The target is a bacterial winged helix-turn-helix domain-containing protein.

Target sequence: MAQAEQILEFLKKGNPITPIDALNLFGCFRLGARIFDLRREGYNIVTEIVEDGEKHYARYRLVED

Starting nanobody, numbered sequentially along the chain: QVQLVESGGGLVQAGGSLRLSCAASGYTSSLDMMGWYRQAPGKERELVAGIIISNGKTYYADSVKGRFTISRDNAKNTVYLQMNSLKPEDTAVYYCAAVDWSPYYKDYWGQGTQVTVSS

Predicted structure:
Amino acid sequence: MAQAEQILEFLKKGNPITPIDALNLFGCFRLGARIFDLRREGYNIVTEIVEDGEKHYARYRLVED
Amino acid sequence: QVQLVESGGGLVQAGGSLRLSCAASGYTSSLDMMGWYRQAPGKERELVAGIIISNGKTYYADSVKGRFTISRDNAKNTVYLQMNSLKPEDTAVYYCAAVDWSPYYKDYWGQGTQVTVSS
Repeated sequence: MAQAEQILEFLKKGNPITPIDALNLFGCFRLGARIFDLRREGYNIVTEIVEDGEKHYARYRLVED
Repeated sequence: QVQLVESGGGLVQAGGSLRLSCAASGYTSSLDMMGWYRQAPGKERELVAGIIISNGKTYYADSVKGRFTISRDNAKNTVYLQMNSLKPEDTAVYYCAAVDWSPYYKDYWGQGTQVTVSS
């Protein structure tokens, strides 16, 4: 199963995903690229900004209608 | 903007070793991960190894576990790939990659360095 499909299944269960989640769960090094691919396929994925100390990074969530 | 420069590729006999280097320059403080990909003729580019900048945790493709080691020199923003027990199947162009995890994510790639393993 391709990484994008694994990520999509995780998102469809209502779970948001961060780069560390994607790496630990699916070995995905480039989450942003996989999210780009999924958005091109028509999935409505929103980006949230998460701050952890002085760092900030993306967290992605599927919005289903 | 980040620039990545690979070095250390070459021709080596099966069973031999090579050490690749990747120096990062520019706005490197935003990088979250660095790693190595490879692409053999007619194949897609695949992840070989990666390292998280903040904590040094490493990741490897199954095909290279136990043979390859990624490491980094924080002071120089340089990562290394020590490749031992090389096989003809490891023949590929090896690309250094760097990733930031920001909402405006950016991937950076080097120009690649050829590794050829002869039987």

Every effect on binding described here comes from computed structures and interfaces, not from experiment.

The first variant makes the change Y59R in the binder's CDR2, where the tyrosine rests against target L23 and hydrogen-bonds to N24. The calculation disfavors it, and the starting design remains the reference. The variant cannot be placed reliably on the target, perhaps because a flexible, charged arginine replaces the ring poorly beside a leucine.

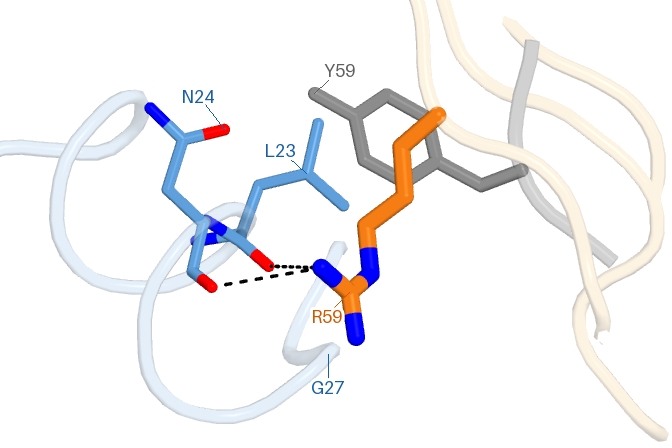
Y59R near target L23, N24 and G27, with the old side chain gray, the new one orange and target residues blue. Here and below, any dashes link polar atoms that lie close in one sampled model; the text follows the consensus of the predictions, so the two can differ.

S102G alters a CDR3 serine that only grazes target H56, Y57, A58 and Y60. This change is favored, and the variant becomes the reference. Glycine touches those residues just as lightly, but binder W101 gains a hydrogen bond to the backbone of target F29, and binder Y105 now meets target R30. Glycine's backbone freedom may let the loop seat its aromatic neighbors better.

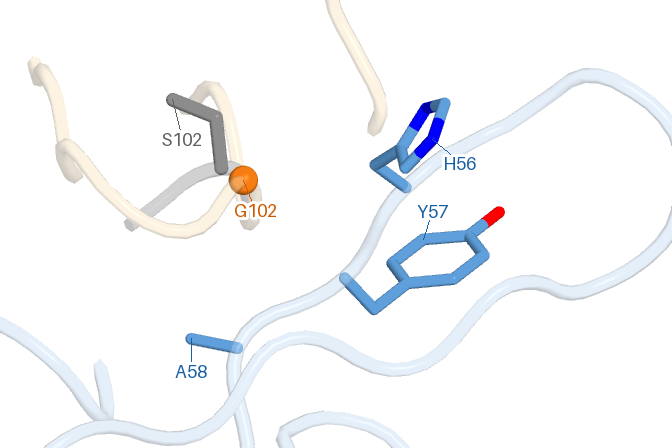
S102G beside target H56, Y57 and A58.

Next door, P103W replaces a proline lying against target I49 and H56. The calculation disfavors the variant. Tryptophan reaches along target T47, E48 and I49 but gives up H56. Proline's restraint on the loop is probably worth more than the added surface.

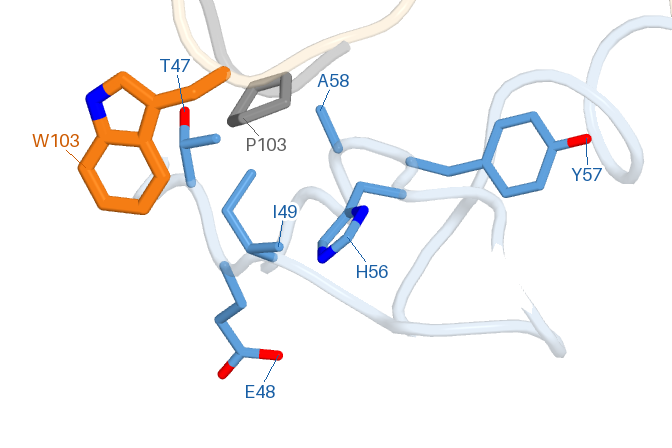
P103W with target T47, E48, I49, H56, Y57 and A58.

I53T changes a CDR2 residue that has no lasting contact with the target. The calculation is indifferent, so the reference stands. Threonine also stays clear, which likely explains why the added polarity matters little.

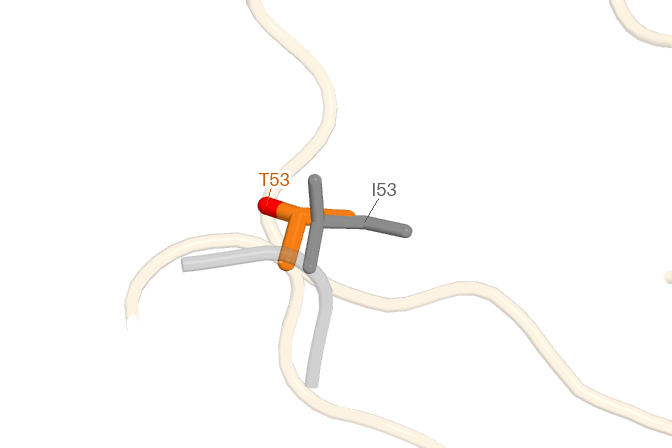
I53T, with no target residue close enough to draw.

I52W and G102M come together: in CDR2, I52 leans on target L23, while G102 skims the target's H56 to Y60 stretch. The pair is strongly disfavored. No dependable binding geometry emerges. Both changes add bulk near the target, so crowding is plausible, but this variant cannot assign it to either.

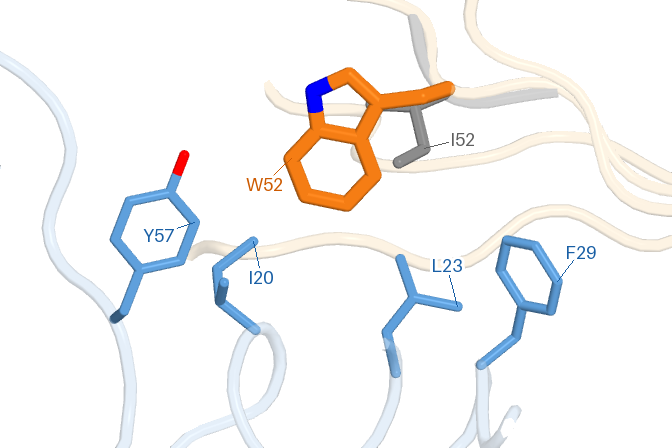
I52W, laid onto the earlier design's pose, with target I20, L23, F29 and Y57.

D107E lengthens the CDR3 side chain that forms a salt bridge with target R30. It is neither favored nor disfavored, and is not kept. Glutamate makes the same bridge, suggesting that the flexible arginine can accommodate either length of acid.

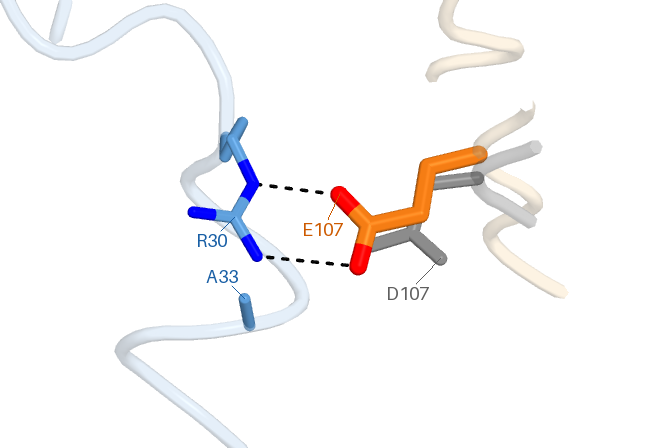
D107E with target R30 and A33.

I52V trims the binder isoleucine that sits against target L23. The calculation rates it about level with the reference, which stays. Valine only brushes L23, while binder K57 picks up a hydrogen bond to target N24. The gain may offset the loss, or neither may matter much.

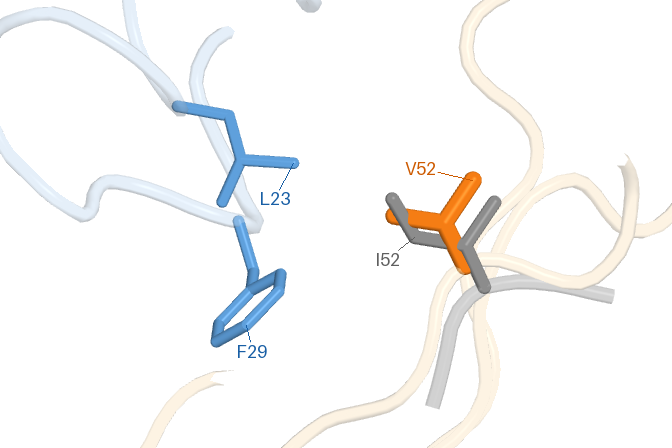
I52V near target L23 and F29.

G102A adds a methyl group where CDR3 passes lightly over target H56, Y57, A58 and Y60. The calculation disfavors this heavily, and the binder's placement becomes uncertain. G102M could therefore have been enough to account for the earlier pair's result. Size alone is no explanation, since the larger starting serine was tolerated. The loop may need a shape that glycine adopts readily and polar serine can manage, but the contacts do not settle this.

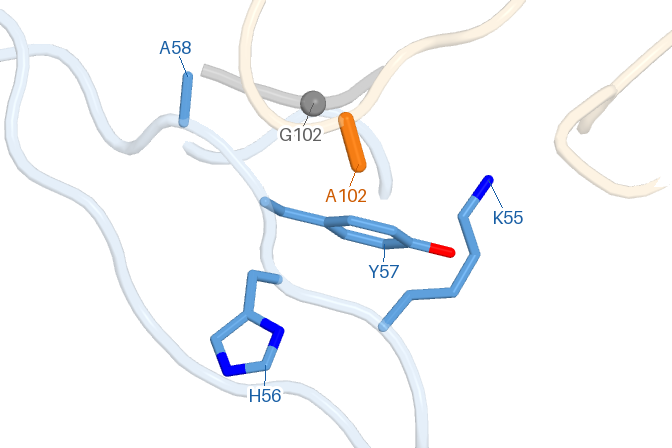
G102A beside target K55, H56, Y57 and A58.

I52V returns with K57N, changing the CDR2 residues that respectively rest on target L23 and graze N24. The result is a draw, and neither change is carried forward. Valine again touches L23 lightly, and asparagine makes no steady contact. With the K57 hydrogen bond now absent, it seems that valine did not need that compensation.

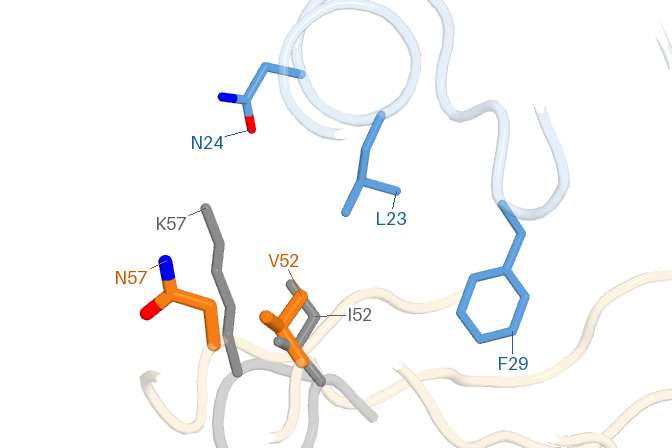
I52V and K57N with target L23, N24 and F29.

W101L and Y105E replace two CDR3 aromatics. W101 contacts target P19, I20 and Y57, hydrogen-bonds to the backbone of F29, and pairs backbone to backbone with A58; Y105 covers target R30, G32 and A33. This variant is disfavored by a wide margin. Leucine retains only P19, glutamate hydrogen-bonds to the backbone of G32, and the binder's framework Y37 loses its contact with R30. Losing broad ring surfaces is the likely cost, though the two shares cannot be separated.

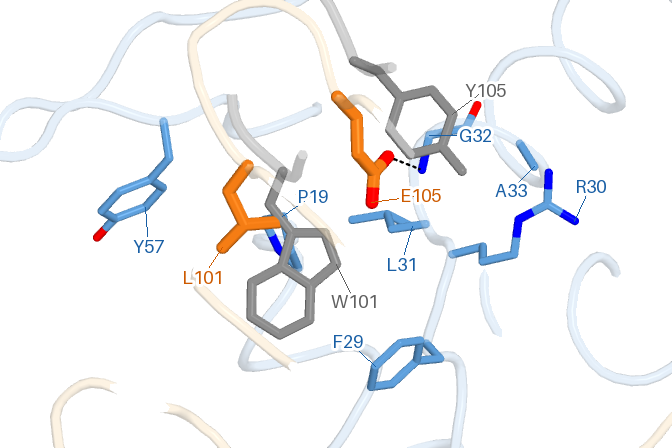
W101L and Y105E among target P19, F29, R30, L31, G32, A33 and Y57.

Y105Q changes only the tyrosine over target R30, G32 and A33. It too is strongly disfavored. Glutamine keeps G32 and both touches and hydrogen-bonds to target Y60, but it leaves R30 and A33, and binder W101 loses its bond to the F29 backbone. A flat ring probably suits the small residues of this helix and helps hold the loop in position, which a new polar contact does not make up for.

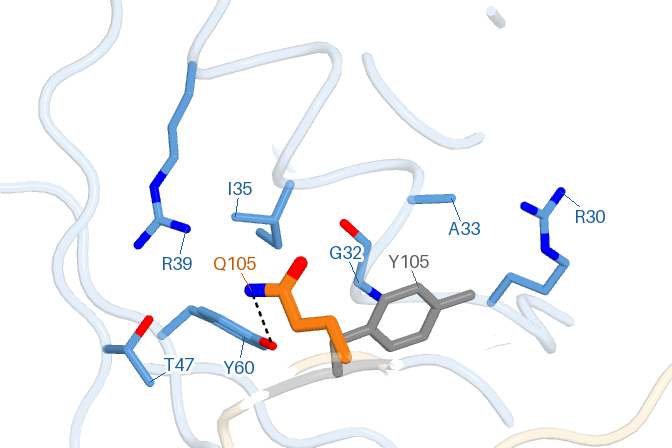
Y105Q with target R30, G32, A33, I35, R39, T47 and Y60.

In CDR1, M33A shortens a methionine that presses against target F29. The calculation favors it, making this the new reference, with G102 retained. Alanine still contacts F29. The smaller side chain may give the phenyl ring more room among the binder's Y37, L47 and V99, although the contacts alone do not show why it helps.

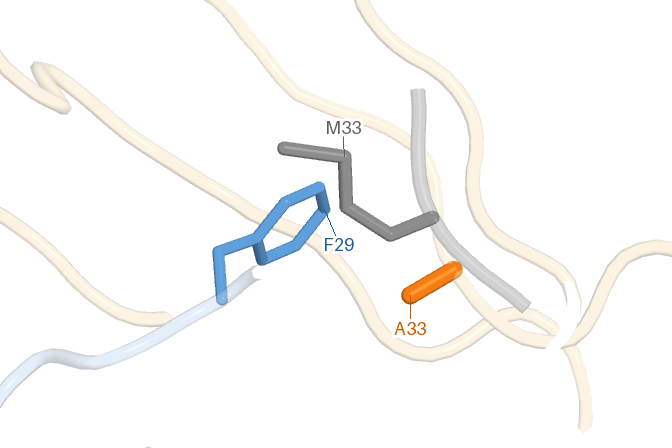
M33A next to target F29.

I53T is now combined with N55D, both at CDR2 positions without steady target contact. The calculation has no preference, and the reference is unchanged. Neither new residue engages the target, consistent with these positions lying outside the interface.

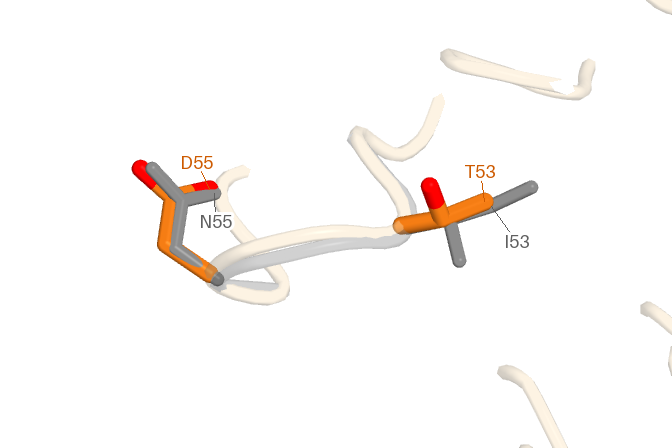
I53T and N55D, with no target residue near enough to show.

N55D is then tried alone, on the same noncontacting asparagine. Again the outcome is neutral and the change is dropped. Aspartate finds no partner for its charge. Binder W101 gains contact with target F29, evidently without a clear predicted benefit.

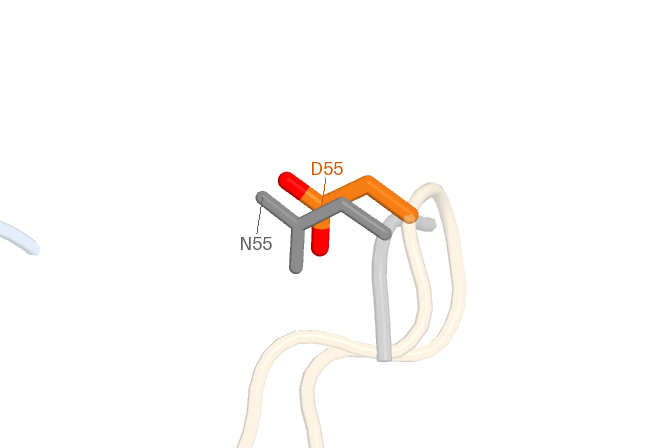
N55D, with no target residue within drawing range.

S29Q alters a CDR1 serine that brushes target K55, and the accompanying P103V replaces the proline against target I49. Together they are disfavored. Glutamine holds no steady contact, while valine touches target T47, I49 and A58. As with P103W, broader contact at 103 brings no predicted gain, which fits a role for proline in shaping the loop, though S29Q may contribute.

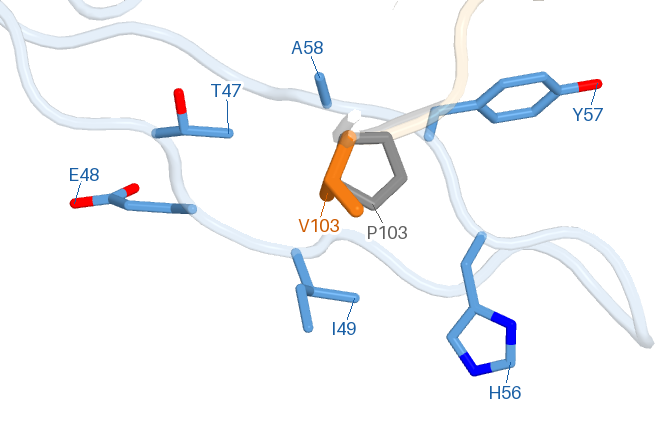
P103V with target T47, E48, I49, H56, Y57 and A58.

K57N in CDR2 and D100N in CDR3 each remove a charge from a residue with no steady target contact in the current reference. The pair is favored by the calculation, and both changes enter the reference. Neither asparagine engages the target. Binder W101 gains contact with target F29, but that also happened with the neutral N55D, so the contacts do not explain the improvement. K57N made no evident difference beside I52V, which hints at D100N, but that was a different background and neither change is isolated.

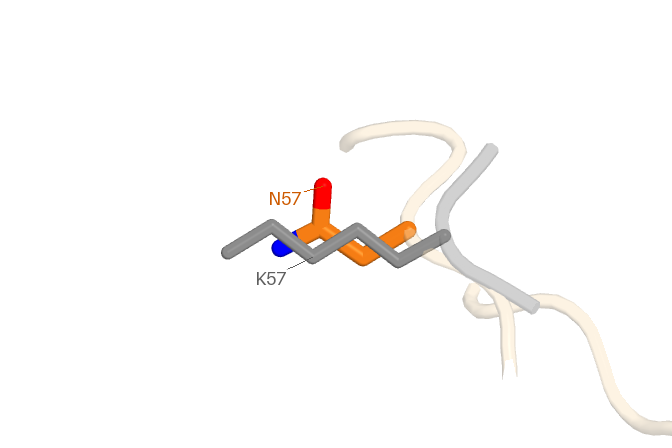
K57N, with no target residue close enough to appear.

D107A removes the binder's acid from its salt bridge with target R30. The calculation disfavors it, leaving the reference in place. Alanine makes only glancing contact with the arginine. Since glutamate was tolerated, negative charge appears to be what this position supplies.

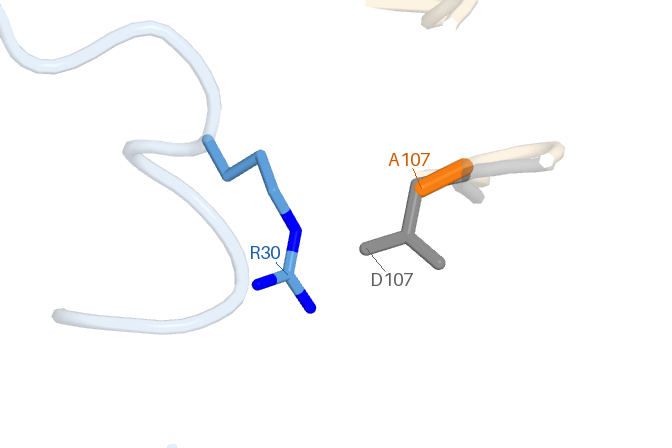
D107A beside target R30.

The best design overall carries M33A, K57N, D100N and S102G. It is strongly favored over the start, and its interface is predicted with confidence.

Final sequence: QVQLVESGGGLVQAGGSLRLSCAASGYTSSLDAMGWYRQAPGKERELVAGIIISNGNTYYADSVKGRFTISRDNAKNTVYLQMNSLKPEDTAVYYCAAVNWGPYYKDYWGQGTQVTVSS

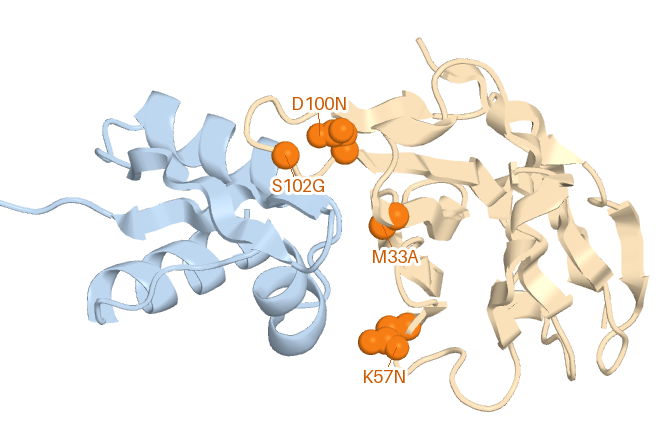
The whole final complex, with the target pale blue, the binder pale orange and side chains that differ from the start as orange spheres.

The predictions favor a binder that surrounds target F29 with nonpolar and aromatic side chains: A33, Y37, L47, V99 and W101, with alanine preferred to methionine at 33. Target R30 calls for an acid at binder 107, either aspartate or glutamate, and is flanked by the rings of binder Y37, Y105 and W109. Tyrosine at 105 also covers target G32 and A33, where glutamine is a poor substitute. Binder W101 looks central, spanning target P19, F29 and Y57 and bonding to the backbones of F29 and A58, though it was never changed alone.

Around that core, binder Y59 lies against target L23 and G27 and is preferred to arginine. Binder D32 forms a salt bridge with target K55 and touches Y57, and binder S54 also meets K55, but neither was varied. The calculation favors glycine at 102, proline at 103 against target I49, and the asparagine pair at 57 and 100, while the changes tried at 53 and 55, and valine at 52, make little difference. It argues against alanine or added bulk at 102, replacing P103 to gain surface, trading interface rings for flexible polar side chains, and removing the charge at 107.